Designing a minibinder for a bacterial NifU-related protein

The target is a bacterial NifU-related protein, with this sequence: MSLSDSLYKEVILDHYQNPRFRGKLESADLYEHGINPLCGDELELTINLDGNRITEIRVTGKGCSISQASGSMMAESIYGKTIAEAKDIILRFKNMILEDQDPKFDEGLEDLESMESVKKIPARIKCAVLPWNTLERAFLQLPR

The starting design is a 93-residue minibinder: HRRSFEEVIQEMIDLVREQGKDNPDDEDAEEIIDILREMVDVDSEEDYQSAVSRIVEIIDSSFFKRYPNGDKFEVIMDLFFIEGYDLLRERHR

Computed backbone of the complex, before any changes:
Amino acid sequence: MSLSDSLYKEVILDHYQNPRFRGKLESADLYEHGINPLCGDELELTINLDGNRITEIRVTGKGCSISQASGSMMAESIYGKTIAEAKDIILRFKNMILEDQDPKFDEGLEDLESMESVKKIPARIKCAVLPWNTLERAFLQLPR
Amino acid sequence: HRRSFEEVIQEMIDLVREQGKDNPDDEDAEEIIDILREMVDVDSEEDYQSAVSRIVEIIDSSFFKRYPNGDKFEVIMDLFFIEGYDLLRERHR
């Protein structure tokens, strides 16, 4: 157990109250629109690349507070990363939420562990993964 | 200092009442409060999570999102749901 039970609340609230990378790029290499049709959560994702490196990202939309906090954490985690590194972070995050696997997040990714607590309220799991599923779909637009 | 399971449920009830104070006969708020009152006697993780799912469905129908601070209400309720789950597990094990 690396975080106390009270620390996850502070991290989630911070990303809800102070969302990172909020907005929409006017010109983007990748654009994707994520929708959860059951609850109506929506987000838009715009990304610019230099080669295989993510150099700009913005997230905006309407949705539950957990999806907004998760989108903030996602954007922060992949900013400046390569596509391959971002895909690895997606896999580890989704395995943390959907499987019982230790994500082993380190070096500036520790905030992502706070979202493990969402497993305790299964009704919110789809909210937590929506930004990550949207990012995964955005990467399908890439050649190869 | 440390909240009991019953105190967390009461905090949720109080939060729903505060969110709906300008419409005191609101059917959605009354339904949420009724479910929360049932939850006081729940002793299994499955039944707790089922009750939370019923409440989340009502919240997601956008009723409370139409009022000021609806997003804050939602995140605070979700955090209370997580805290209540942990307290229930502690009583059981």

The target's site is mostly helical. It combines a largely hydrophobic patch (Y8, I12, L13, Y16), the C64-S65-I66 segment, and I121 between the positively charged K120 and R124. The binder meets it mainly with helix 4, supported by helix 3.

Every structure and binding outcome here is computed, and none is measured. Each round compares a set of binder substitutions with the reference, the best design so far, and only sets that improve on it are kept.

Q: How would you characterise the binding outcome of I59->L, D71->K, E74->R and L79->E?

A: Predicted binding is severely impaired, and no reliable complex emerges. On the reference's helix 4, E74 forms a salt bridge with target R124, while L79 covers the hydrophobic patch. Reversing the first residue's charge and charging the second plausibly disrupt both sites.

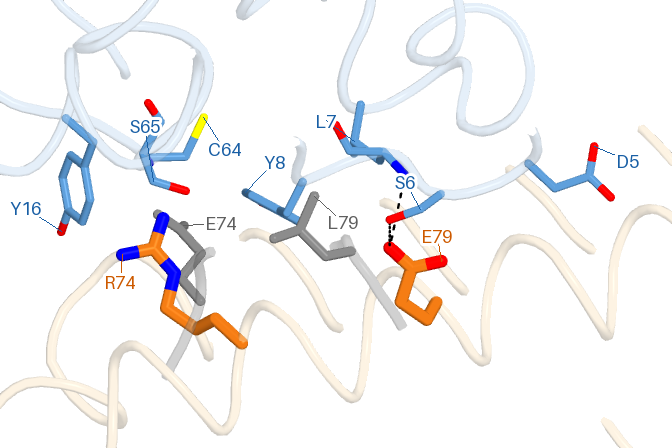
E74->R and L79->E near target Y8, Y16 and S65, with old side chains gray, new ones orange and target residues blue. These views use one predicted model apiece and draw its polar contacts as dashes; the text goes by what most predictions agree on, which may be fewer bonds.

Q: What verdict would you give Q49->Y, E74->K, F81->R and E83->K?

A: Very unfavourable; predicted binding collapses without a dependable placement. Lysines replace the acids paired with target R124 and K9, and arginine replaces a ring resting on target I121. Repulsion from this basic site is a likely cause.

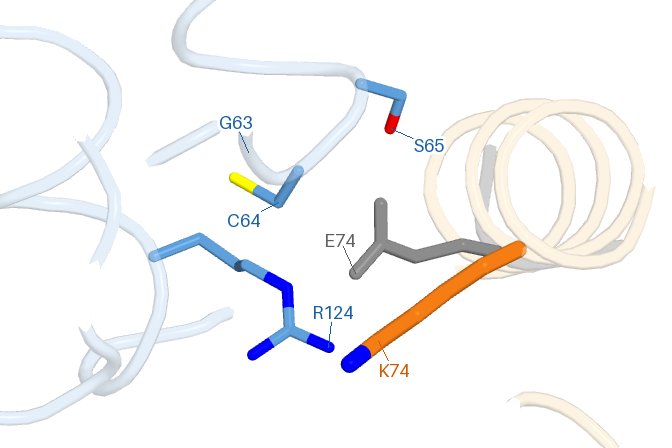
E74->K beside target C64, S65 and R124.

Q: Is the variant with E74->L, D78->H, I82->S and D86->N predicted to bind more strongly?

A: No, it appears far weaker, and its position is uncertain. Helix 4 gives up acids that pair with target R124 and K120, along with the isoleucine lying against target Y8 and I121. Any of these losses could contribute.

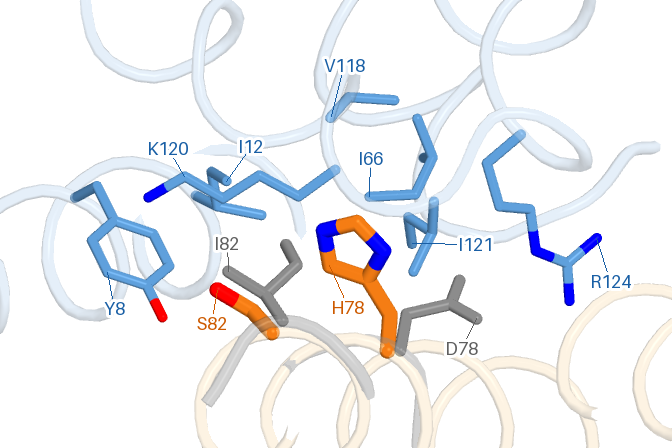
D78->H and I82->S, overlaid on the reference's pose, near target Y8, I121 and R124.

Q: How does binding fare with R3->K, E74->K, D78->E and L79->R?

A: It is predicted to fall sharply. Binder E78 preserves the salt bridge to target R124, but K74 puts a like charge beside that arginine. Binder R79 leaves the hydrophobic patch and rests only on target K9. Positions 74 and 79 are therefore the likelier causes.

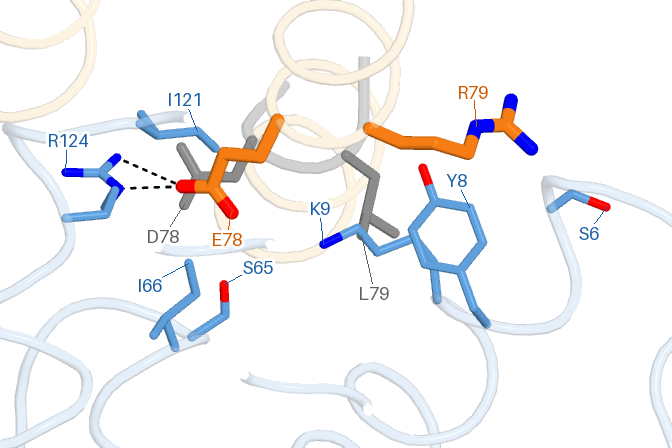
D78->E and L79->R near target K9, I66 and R124.

Q: What is the verdict on E18->K, F81->L, Y85->H and D86->N?

A: Unfavourable; modelled binding goes down. The smaller binder L81 hardly reaches target I121, and N86 offers target K120 a hydrogen bond in place of a salt bridge. Both may loosen this end of helix 4, although H85 maintains contact.

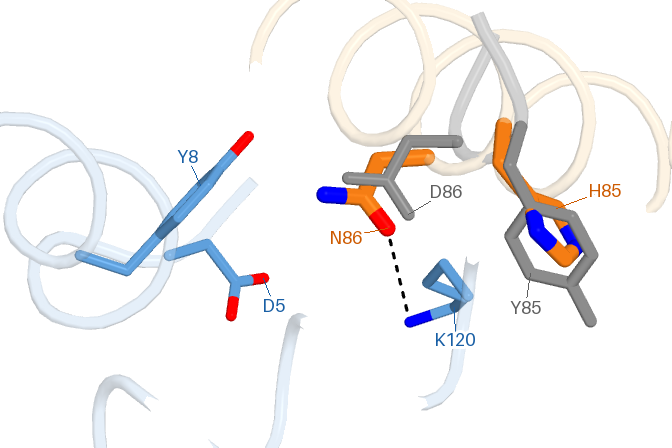
D86->N and Y85->H near target D5, Y8 and K120.

Q: Are D78->I, L79->T, I82->D and Y85->R predicted to strengthen binding?

A: No, it appears much weaker, with no trustworthy complex. The binder's acid facing target R124 becomes hydrophobic, while its hydrophobic residues facing target Y8 become polar or charged. This probably spoils the chemical match along helix 4.

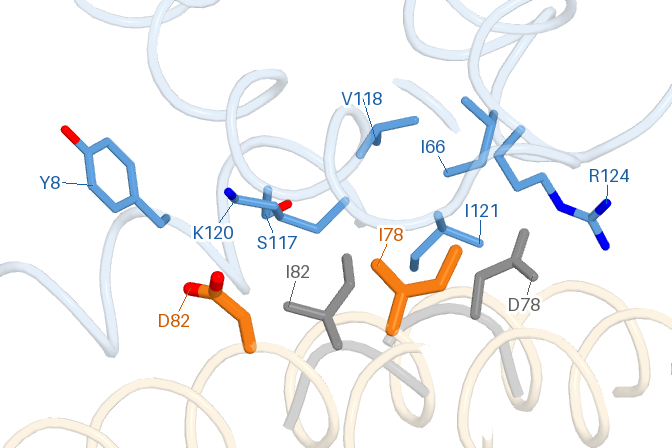
D78->I and I82->D near target Y8, I121 and R124.

Q: How would you describe binding after G20->A, Q49->N, V56->I and E74->Q?

A: Essentially unchanged in the prediction, so the reference stays. Binder Q74 loses the salt bridge to target R124 but retains hydrogen bonding to target S65, and I56 sits much as valine does. This suggests that reach and hydrogen bonding matter more than negative charge at position 74.

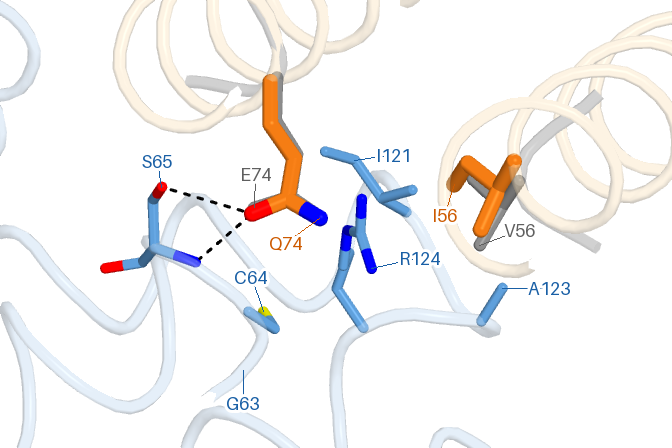
E74->Q and V56->I near target S65, A123 and R124.

Q: What verdict do K65->R, K72->E, I82->V and D86->Y earn?

A: Strongly unfavourable; predicted binding plunges, leaving no convincing arrangement. Binder V82 offers less bulk to target Y8 and I121, and Y86 cannot form a salt bridge with target K120. Their individual effects remain unresolved.

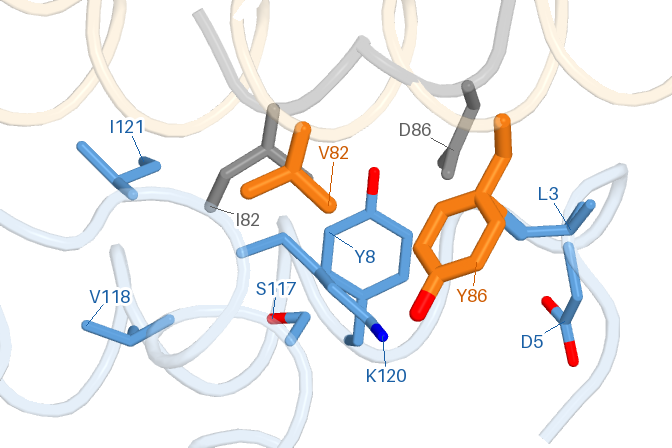
I82->V and D86->Y near target Y8, K120 and I121.

Q: Is the variant with I32->V, Q49->N, K72->L and Y85->A expected to bind more tightly?

A: No, it appears weaker. Binder L72 loses the backbone hydrogen bond to target Y16, and A85 only grazes target K120. Since Q49->N also occurs in the neutral round, these losses seem the better explanation.

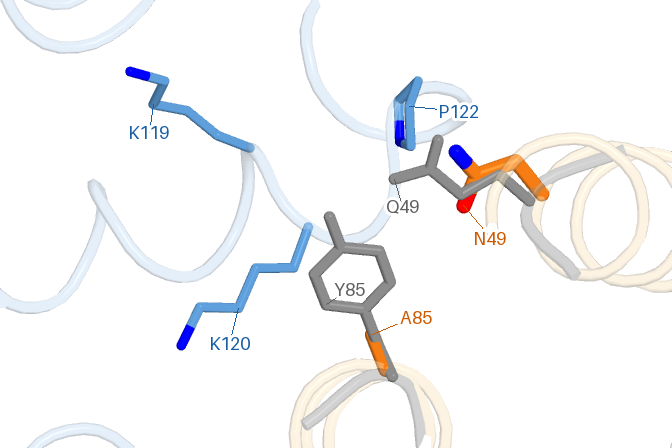
Q49->N and Y85->A near target K120 and P122.

Q: What happens to binding with R3->F, K72->E, I82->E and E83->N?

A: Computed binding is greatly impaired. Binder E82 loses target Y8 and sets a charge against hydrophobic target I121, which is probably costly. The binder also forfeits its salt bridge to target K9 and its hydrogen bond to target Y16.

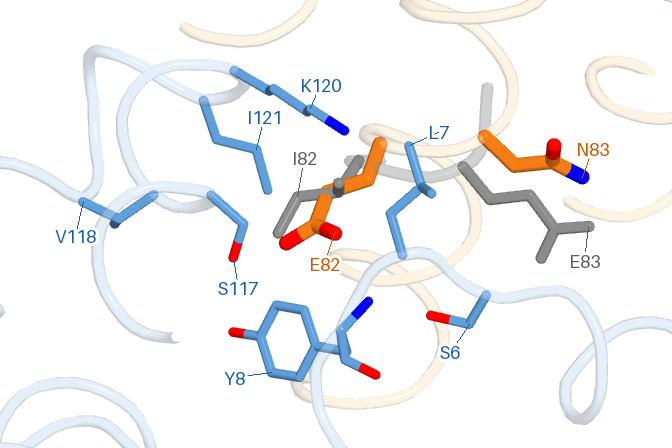
I82->E and E83->N near target Y8, K120 and I121.

Q: How would you judge F63->R, D71->G, K72->Q and V75->L?

A: Favourable; predicted binding goes up, and all four enter the reference. On helix 4, the longer L75 keeps valine's contacts and adds target I12 and I66, plausibly filling the hydrophobic patch better. Binder Q72 gains a hydrogen bond to target Q17. Binder G71 loses its contact with target Y16 but still bonds to S65 through its backbone, while the binder's loop residue R63 makes no lasting contact. The gain cannot be assigned to one substitution.

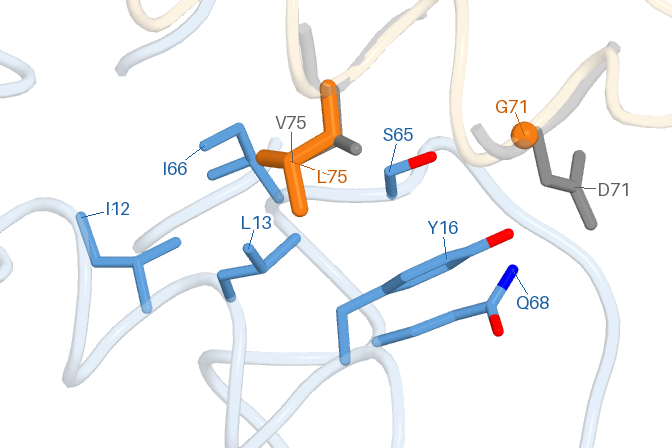
V75->L and D71->G near target I12, L13, Y16 and I66.

Q: Is stronger binding predicted with G71->N, E74->V, F81->S and Y85->L?

A: No, it appears far weaker. Binder V74 cannot hydrogen-bond to target S65 as glutamate does, and little S81 scarcely meets target I121. Helix 3 also sheds contacts. A new bond from binder N71 to target G63 apparently cannot compensate.

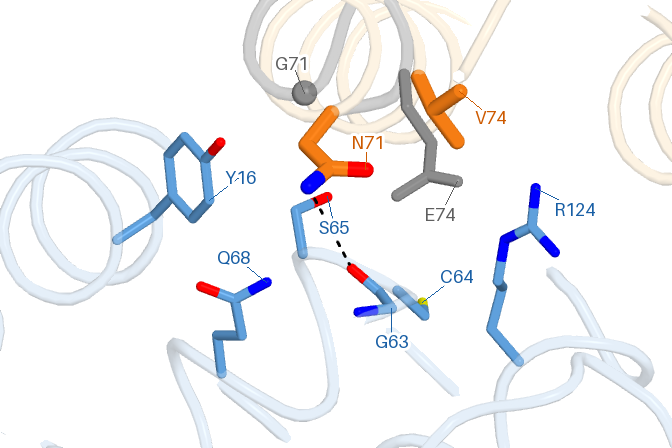
E74->V and G71->N near target G63, S65 and R124.

Q: How would you characterise the effect of Q49->E, V52->N, L75->F and D86->S?

A: Modelled binding is badly impaired, with no credible docked structure. Phenylalanine may be too bulky where binder L75 fits. The binder also loses the acid paired with target K120, so crowding is only one possibility.

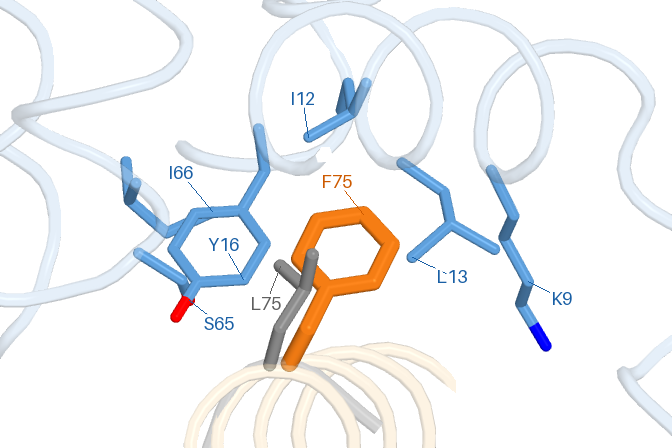
L75->F among target I12, L13, Y16 and I66.

Q: What verdict would you give D41->K, Q49->L, V52->Q and R89->Q?

A: Favourable; computed binding rises, and all four are carried forward. On helix 3, Q52 takes over Q49's hydrogen bond to the backbone of target K120 while still lying against target I121. Binder I82 also gains contact with K120. This may seat the binder better, though no substitution is tested alone. Binder L49 only brushes the target, and K41 and Q89 make no persistent contact.

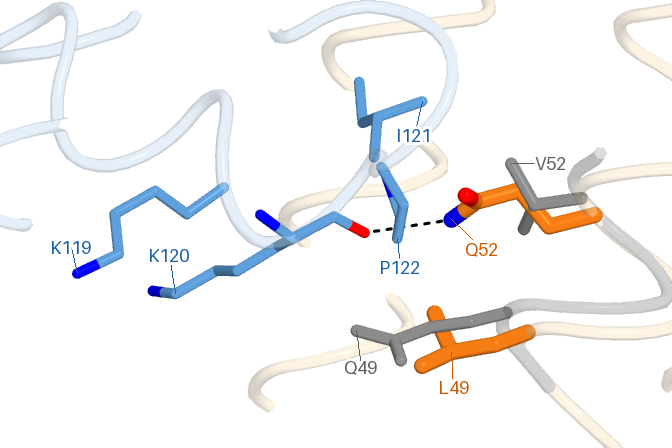
Q49->L and V52->Q near target K120, I121 and P122.

Q: Are Q52->I, V56->E, D78->N and E83->Y expected to tighten binding?

A: No, it appears much weaker. Binder I52 loses the bond to the target backbone, while N78 and Y83 lose salt bridges to target R124 and K9. These losses seem to outweigh binder E56's new pairing with R124.

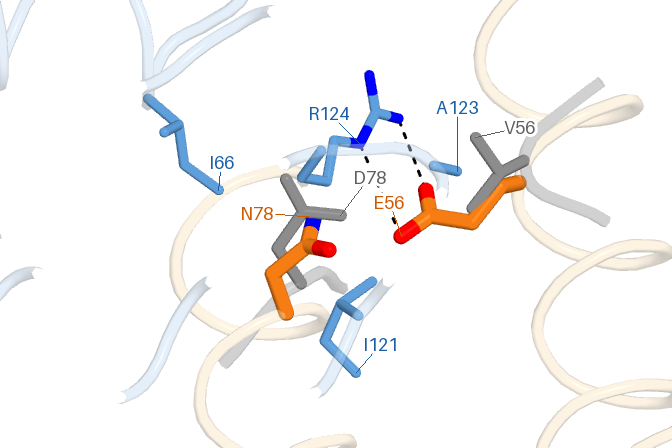
D78->N and V56->E near target I66, A123 and R124.

Q: What is the binding outcome of L49->M, G71->Y, E74->T and F81->I?

A: Predicted binding is impaired. Binder Y71 gains contact with target Y16 and G63, but T74 seems too short to keep the bonds to target S65 and R124. Binder L75 and L79 also lose some packing.

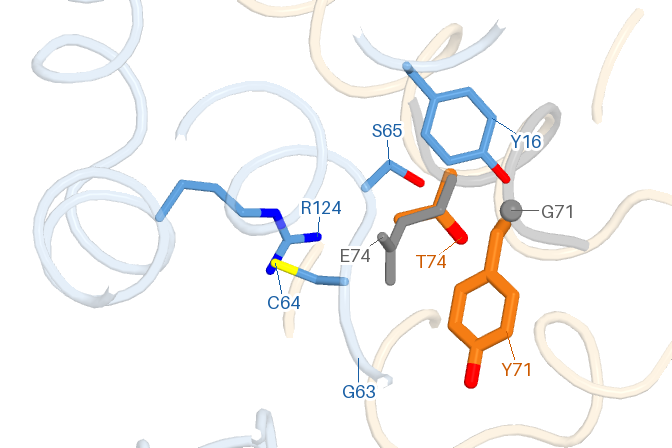
G71->Y and E74->T near target Y16, S65 and R124.

The best design overall carries D41->K, Q49->L, V52->Q, F63->R, D71->G, K72->Q, V75->L and R89->Q, and is predicted to bind far better than the start: HRRSFEEVIQEMIDLVREQGKDNPDDEDAEEIIDILREMVKVDSEEDYLSAQSRIVEIIDSSRFKRYPNGGQFELIMDLFFIEGYDLLQERHR

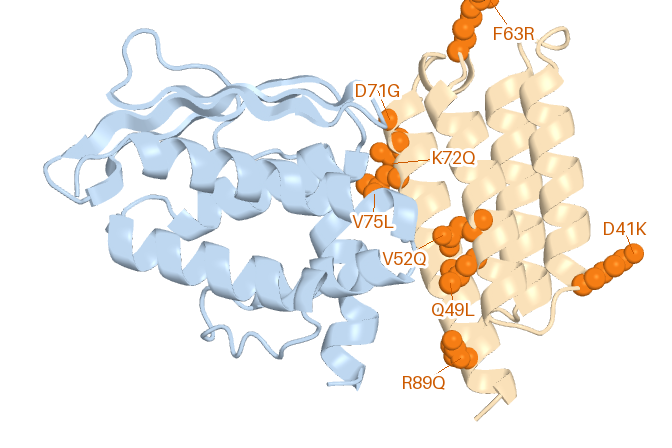
The final complex, with the target pale blue, the binder pale orange and side chains differing from the start as orange spheres.

The predictions favour a helix 4 that combines fitted hydrophobic side chains with precisely placed polar ones. Binder L75, L79, F81 and I82 cover the target's hydrophobic patch and I121, while Y85 rests on target K120. Binder acids at 78, 83 and 86 pair with target R124, K9 and K120 respectively. Position 74 suits glutamate, or apparently glutamine, reaching target S65, and glutamines at 52 and 72 bond to the target's K120 backbone and Q17.

Because substitutions come in groups, each preference is an inference. The predictions argue against positive, short or nonpolar side chains at binder position 74, charges at 79 or 82, smaller residues at 81 or 85, and removing the acids at 78, 83 and 86.